# Reading a minibinder interface on peptide deformylase

The target is peptide deformylase from a Candidatus Nomurabacteria bacterium, an enzyme that removes the formyl group from the N-terminus of newly made proteins. The site centers on an exposed strand edge, bordered by neighboring strands and loops.

Target sequence: MMKANTAIIQIDSKKTNPLRAIANDVKKSEFGTKELKSLVENMEMLLAKEEDGVALAAPQIAVSKRIFVISPKAYEEDAKWKPLVFINPTIKKVSRKVQEMQEGCLSVRWIYGTTERHISATIEAYDVMGNKFTFGASGLIAHIFQHETDHLDGVLFIDHGYNLEEYKSEEEYKNRKQ

The 73-residue starting binder: SDDDELKVEMRRIFGEPTIVIEVGDLTLINSLDFLMKDGKFDEENIEFLREILAEYGVELTVDGDELIFRKIQ

Folding the sequences together gives this model.
């Protein structure tokens, strides 16, 4: 039975957590089950509570499974084909060119920094029913693919980000001078 | 099969002009900012797109300032 009230884990927590572990594949027999659907719904609910959150990986809620979700707010409101749930994701191809973006992480509050990631990425994944899909994107969505797939391998943006700055809150970060 | 139908359209996604391509189980959304540099198509990024599309039987041709997509089968 999954814990319905699991909080998003911080990397500086004194408790043992799976943020640095390699997450396990979701098995074929788990697709379509109430347990998997409930897990994904809980991830979506926890992400929705975070005003600044655009994506969340299962290790961030103490579940060592290869699952991440993207908030609907990462897409335009009227987009109808916006995959939100990525199970057993694999990045198939990335562009050679990279770009810099500011990053933060719901498990590394309130540190922000710059990373260099591929501008475009194509990902293959499964939905909760086990249907395979392939989705390619550039910009923010491609950045999310790379950031969240890293989480499943125990990699955080602070491992390779630069110009890292710590703030007291999201509000302080938003009010910073660029 | 009917599932292999190629659909290509231009949309504005997050305020960015974006080419949306659908064929089979593939959806590609690539902004013009990714595909172009200094008003011309970026050869590396176009080739990246061409390689992906070729796996799905779609030929991508650059004709001046236009992109032409053709389902080979």
């Amino acid at each position: 039975m999954m814990k319905a009230n699991t909080a998003i884990i911080q990397i500086d927590s004194k408790k043992t957590n799976p943020l640095r572990a390699i997450a396990n594949d979701v098995k074929k027999s788990e697709f379509g089950t109430k347990e998997l659907k409930s897990l994904v719904e809980n991830m979506e609910m926890l992400l929705a509570k975070e005003e600044d959150g655009v994506a969340l990986a299962a290790p961030q809620i103490a579940v060592s499974k290869r699952i991440f979700v993207i908030s609907p707010k990462a897409y335009e409101e009227d987009a109808k084909w916006k995959p939100l749930v990525f199970i057993n994701p694999t990045i198939k191809k990335v562009s050679r060119k990279v770009q810099e973006m500011q990053e933060g992480c719901l498990s590394v509050r309130w540190i922000y920094g710059t990373t260099e990631r591929h501008i475009s990425a194509t990902i293959e994944a499964y939905d909760v029913m086990g249907n395979k899909f392939t989705f390619g994107a550039s910009g923010l969505i491609a950045h999310i693919f790379q950031h969240e797939t890293d989480h499943l391998d125990g990699v955080l943006f602070i491992d390779h980000g630069y110009n890292l700055e710590e703030y007291k809150s999201e509000e302080e970060y938003k009010n910073r001078k660029q | 099969s009917d599932d292999d139908e190629l659909k290509v359209e231009m949309r504005r996604i997050f305020g960015e002009p974006t080419i949306v391509i659908e064929v089979g189980d593939l959806t590609l959304i690539n902004s013009l900012d990714f595909l172009m540099k200094d008003g011309k198509f970026d050869e590396e990024n176009i080739e990246f797109l061409r390689e992906i599309l070729a796996e799905y039987g779609v030929e991508l041709t650059v004709d001046g300032d236009e992109l032409i997509f053709r389902k080979i089968q």

The binder's third strand pairs with the target's backbone at Thr134 and Gly136. On one side, the binder's helix lies along target residues Lys93 to Arg96; on the other, its first two strands approach the target's Trp81.

Every structure and outcome here comes from a computational model, and no binding has been measured. Each round mutates the parent, meaning the best design so far.

## The paired strand and the helix

Round 1 tries I29P. The binder's Ile29 packs against the target's Trp81, Phe135 and Ala137 and makes a backbone hydrogen bond with Gly136. The variant ranks lower and is dropped. The model cannot place it confidently, probably because proline lacks an amide hydrogen and fits poorly in a paired strand.

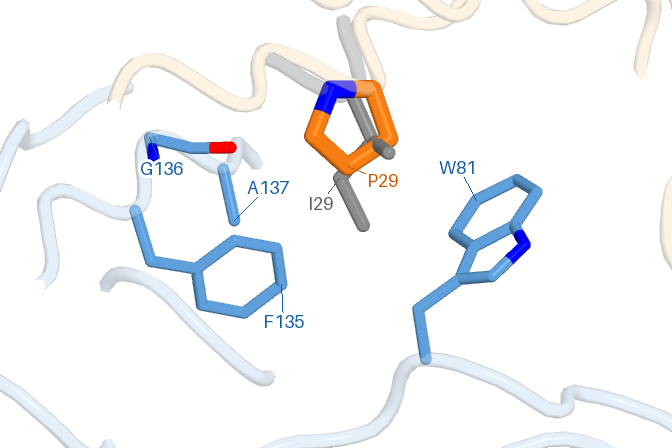
I29P, overlaid on the parent's pose near Trp81, Phe135, Gly136 and Ala137, with the old side chain gray, the new one orange and target residues blue. The close-ups each come from a single predicted structure, whose polar contacts are dashed; the text follows the consensus of the predictions, so the two can differ.

In round 2, I52V shortens a helix residue that rests on the target's Lys93. Predicted affinity is far higher, and this becomes the parent. Val52 touches both Lys93 and Thr122, while the binder's Phe48 gains Ala121, Glu55 forms a salt bridge with Lys93, and Asp25 adds a hydrogen bond to Thr134. The smaller side chain may let the helix settle closer.

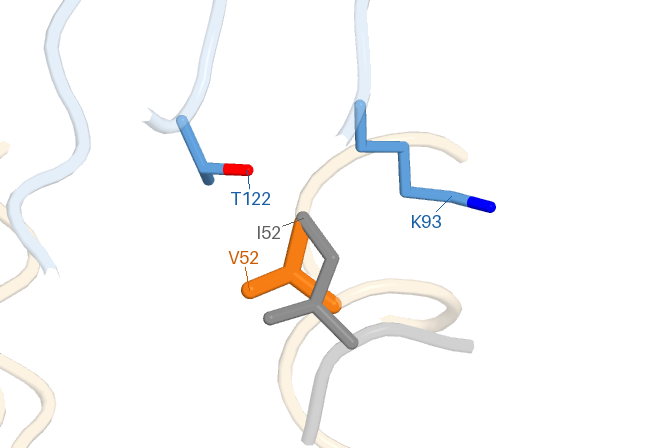
I52V beside the target's Lys93 and Thr122.

Round 3 makes L49F at a helix position with no consistent target contact. This design is predicted to bind much more weakly and is discarded. Its placement is uncertain, so contacts offer no explanation; the ring may not fit its surroundings in this parent.

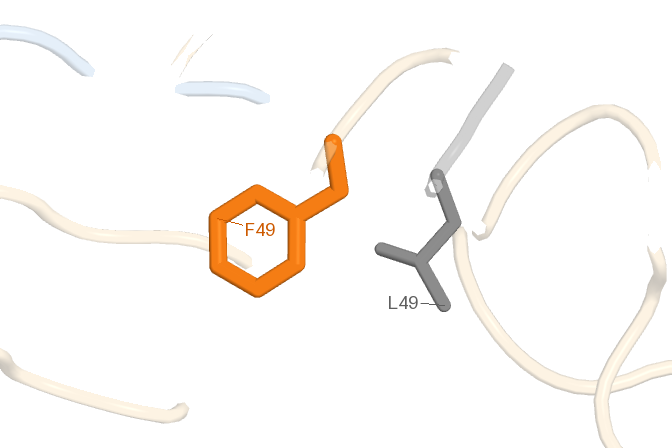
L49F, with no target residue near enough to draw.

## The loops around the paired strand

Round 4 introduces F34D in a binder loop, where the phenylalanine packs against the target's Ile119 and Ser138. The variant ranks higher and is carried forward. Asp34 only grazes Ser138, and the binder's Arg11 loses contact with Trp81. The contacts do not explain the gain, though a small polar residue may suit this loop better than a ring.

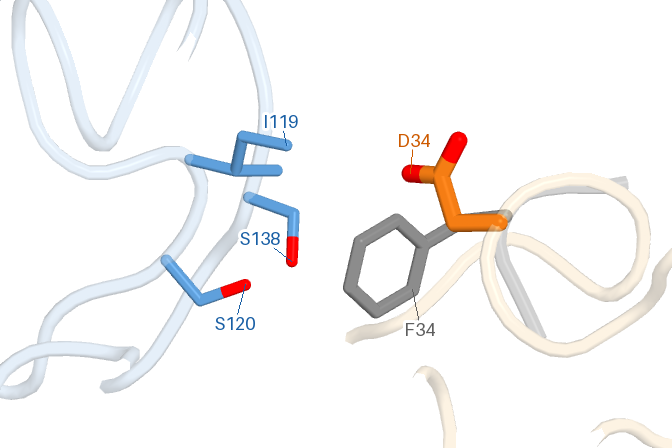
F34D near the target's Ile119, Ser120 and Ser138.

Round 5 tests D25N in the loop leading into the paired strand. The binder's Asp25 sits near the like-charged Glu124 of the target and hydrogen bonds to Thr134 through both backbone and side chain. Predicted affinity is lower, so the parent stays. Asn25 keeps the backbone bond and touches Phe133, but loses the side-chain bond, which may outweigh any relief from repulsion.

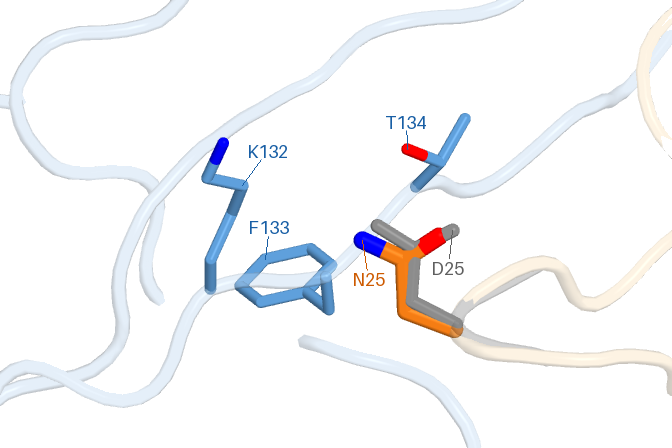
D25N alongside the target's Lys132, Phe133 and Thr134.

## Across the sheet and helix

Round 6 combines E22Y, L28V and L49F. The binder's Glu22, in the second strand, and Leu49 have no lasting target contacts, while Leu28 packs on the target's Gly136. The combination is predicted to bind more tightly and becomes the parent.

Tyr22 reaches Trp81, Val28 stays on Gly136, and Phe49 covers Ser120, Gly136, Ala137 and Ser138. Contacts also shift around the binder's Ile13, Phe14 and Val20. This round cannot credit any one mutation, but the contrast with round 3 shows that context matters: shrinking residue 28, or the earlier removal of Phe34, may make room for Phe49.

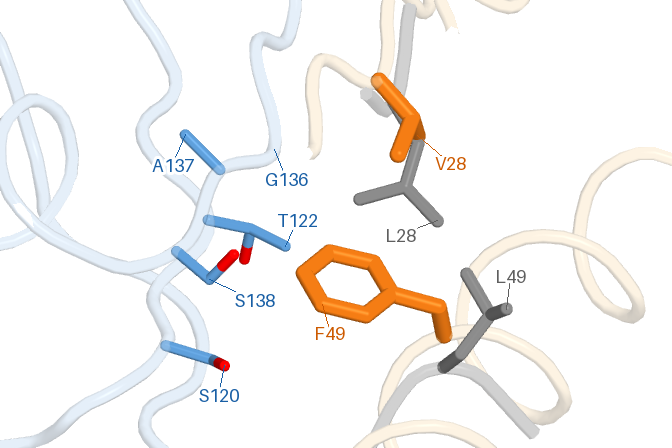
L49F and L28V facing the target's Ser120, Thr122, Gly136, Ala137 and Ser138.

Round 7 returns to D25N. In this parent, Asp25 touches the target's Phe133 and bonds to Thr134 through the backbone alone. The ranking barely moves, and the mutation is not kept. Asn25 makes the same contacts, plausibly because there is now no side-chain bond to lose.

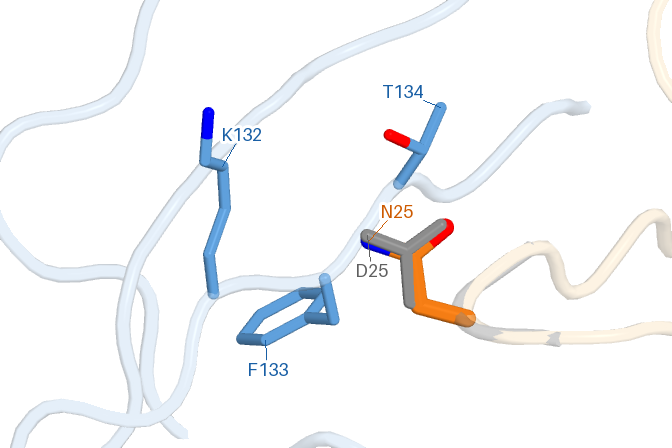
D25N in the newer parent, beside the target's Lys132, Phe133 and Thr134.

In round 8, R11F replaces a first-strand arginine that forms a salt bridge with the target's Asp78 and packs on Ala79. The variant ranks far lower and is set aside. Phe11 touches Trp81 instead. An aromatic contact apparently cannot replace a flexible, positive side chain beside this acidic loop, although the salt bridge is not present in every parent.

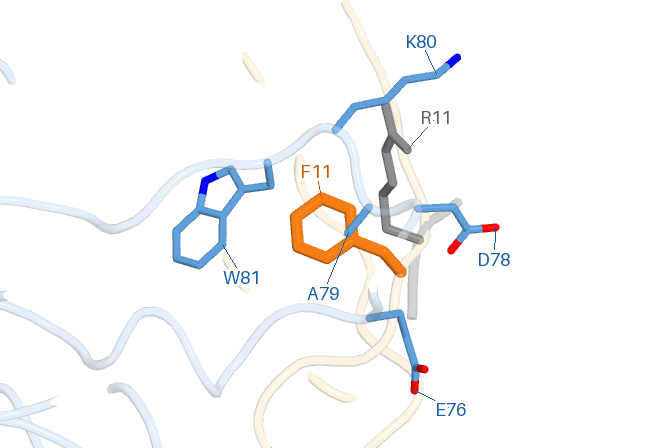
R11F near the target's Glu76, Asp78, Ala79, Lys80 and Trp81.

Round 9 places T27Y in the paired strand, where the binder's Thr27 touches the target's Trp81 and Phe135 and makes backbone bonds with Thr134 and Gly136. Predicted affinity is about the same, and the parent stands. Tyr27 keeps those bonds and Phe135 but trades Trp81 for Phe133. Elsewhere, the binder's Ile29 gains Ile141, and Asn30 loses a bond to the Ser138 backbone. Gains and losses seem to cancel.

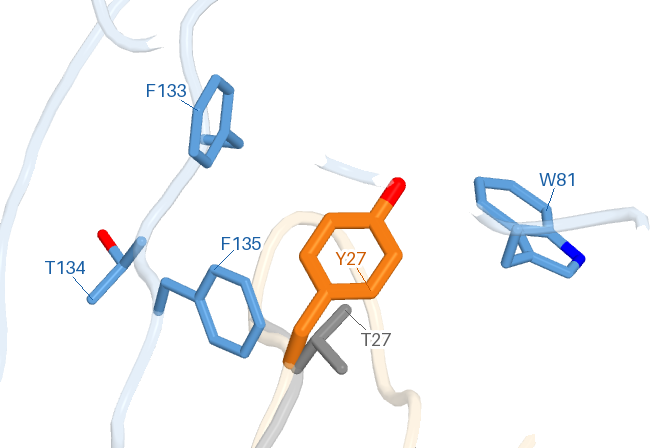
T27Y among the target's Trp81, Phe133, Thr134 and Phe135.

Round 10 makes E44F in the helix. The binder's Glu44 lies against the target's Lys97, and in the starting design it forms a salt bridge with Arg96. Predicted affinity falls steeply, so Glu44 stays. No reliable pose emerges, but a likely cause is replacing an acid with a hydrophobic ring beside two positive residues.

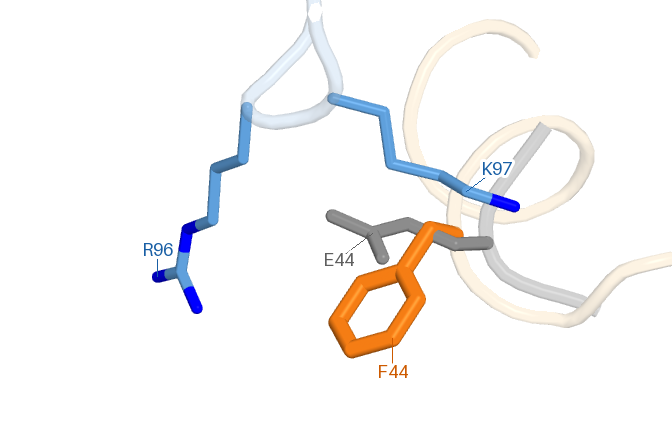
E44F next to the target's Arg96 and Lys97.

## The strand's ends and neighbors

Round 11 lengthens a loop acid with D25E; Asp25 still touches the target's Phe133 and pairs with the Thr134 backbone. The variant ranks level with the parent and is not adopted. Glu25 keeps both contacts, with small shifts elsewhere, suggesting that the backbone does most of the work here.

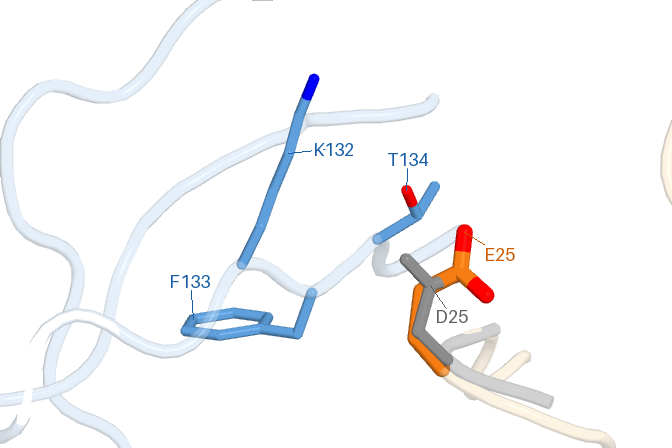
D25E beside the target's Lys132, Phe133 and Thr134.

Round 12 applies the same extension, D34E, where the binder's aspartate rests on the target's Ser138. The result is predicted to bind more weakly, and Asp34 remains. Glu34 touches Gly139 as well as Ser138, so added contact is no guarantee of improvement. With the earlier phenylalanine also ranking below aspartate, this position seems to prefer a short side chain.

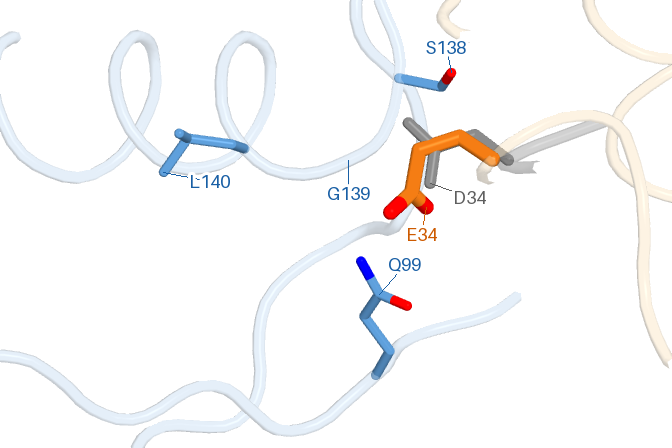
D34E near the target's Gln99, Ser138, Gly139 and Leu140.

Round 13 is the reversion F49L, removing the helix ring that covers the target's Ser120 and Gly136 to Ser138. It ranks lower, and Phe49 is retained. Leu49 makes no persistent target contact, and the binder's Phe14 shifts from Leu140 and Ile141 toward Lys73 and Tyr75. This isolates one mutation from round 6: in this background phenylalanine helps, probably by reaching a surface that leucine cannot.

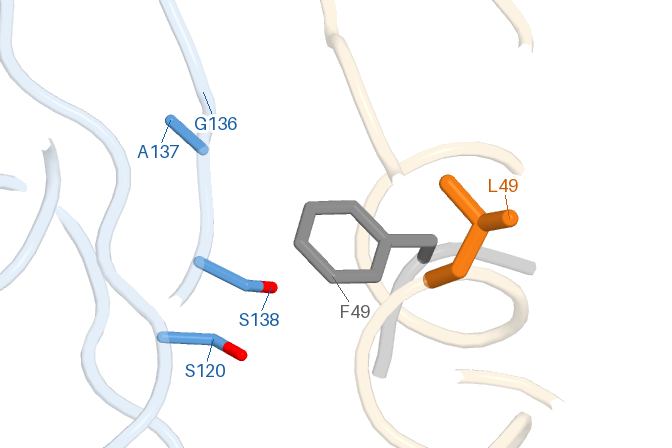
F49L opposite the target's Ser120, Gly136, Ala137 and Ser138.

Round 14 tries N30T in the paired strand, where the binder's Asn30 hydrogen bonds to both the side chain and backbone of the target's Ser138. Predicted affinity is higher, making this the parent. Thr30 keeps only the side-chain bond, but Asp34 now bonds to Ser138 and the Gly139 backbone. Ile29 gains Ile141, while Phe14 loses some contacts. Threonine favors strand geometry and may help position its neighbors.

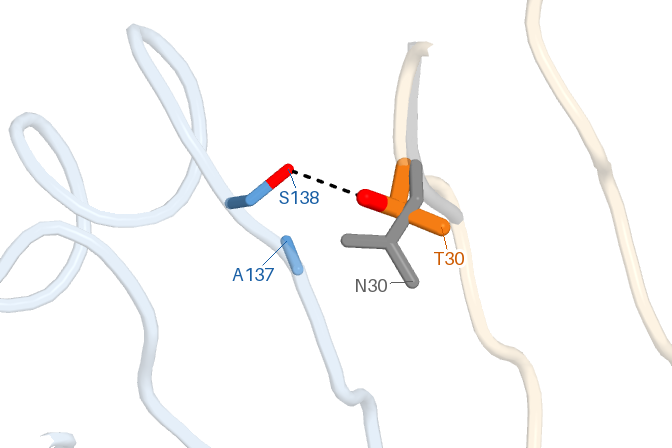
N30T beside the target's Ala137 and Ser138.

In round 15, I29T alters the adjacent residue, which packs on the target's Trp81, Phe135 and Ile141 and makes backbone bonds with Gly136 and Ser138. The variant is predicted to bind more weakly and is dropped. Thr29 preserves the pairing and touches Phe135 and Ala137, but loses Trp81 and Ile141. It is probably too small and polar for this hydrophobic patch.

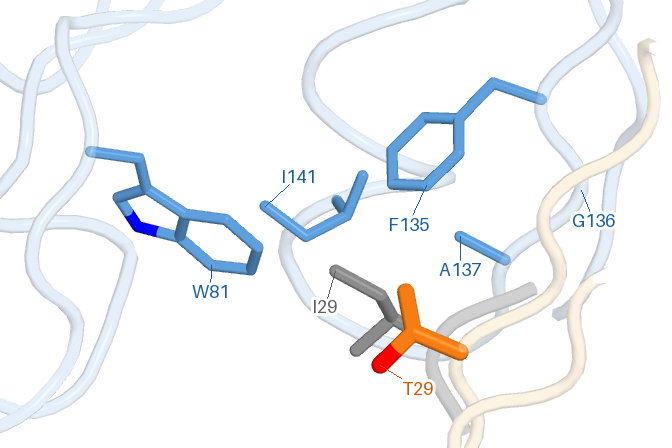
I29T among the target's Trp81, Phe135, Gly136, Ala137 and Ile141.

Round 16 combines V20Y, D25S and D42Q. The binder's second-strand Val20 packs on the target's Trp81, Asp25 contacts Phe133 and Thr134, and the loop residue Asp42 forms a salt bridge with Lys97. Predicted affinity is essentially unchanged, and the parent is kept. Tyr20 adds packing and a hydrogen bond with Tyr75, Ser25 retains only its backbone bond, and Gln42 merely brushes Lys97. The helix also loses contact with Thr122. Opposing effects may balance, but they cannot be separated here.

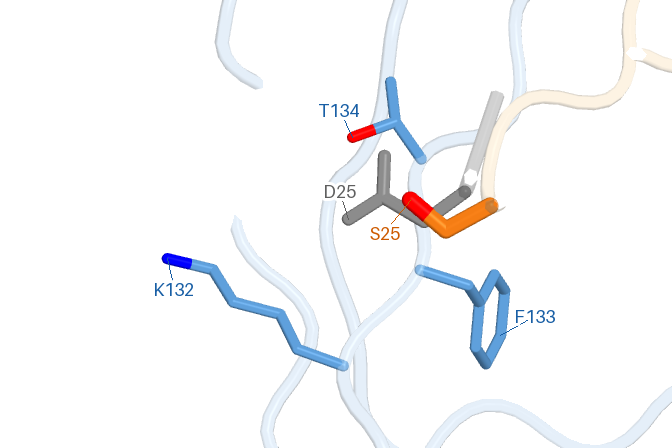
D25S near the target's Lys132, Phe133 and Thr134.

## The whole interface

The best design is the round 14 variant, carrying E22Y, L28V, N30T, F34D, L49F and I52V. It ranks far higher than the start, and its predicted interface is confident.

Its sequence: SDDDELKVEMRRIFGEPTIVIYVGDLTVITSLDDLMKDGKFDEENIEFFREVLAEYGVELTVDGDELIFRKIQ

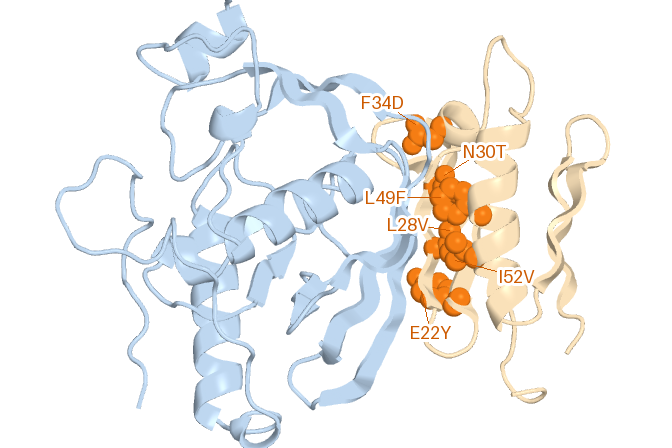
The final complex, with the target pale blue, the binder pale orange and side chains that differ from the start as orange spheres.

The predictions favor a binder strand paired with the target's Thr134, Gly136 and Ser138. On the binder, position 29 wants a hydrophobic side chain such as isoleucine against Trp81, Phe135 and Ile141, rather than proline or threonine. Threonine at 30 and a short aspartate at 34 suit Ser138 and Gly139. Positions 25 and 27 are more forgiving, unless a side-chain hydrogen bond is at stake.

Along the helix, the model favors a compact valine at 52 against Lys93 and Thr122. Phenylalanine at 49 helps alongside Tyr22, Val28 and Asp34, but is heavily penalized in a parent lacking them. At the charged margins, the predictions favor keeping Glu44 by the target's Arg96 and Lys97, and Arg11 by the loop around Asp78 and Trp81, and avoiding phenylalanine at either position.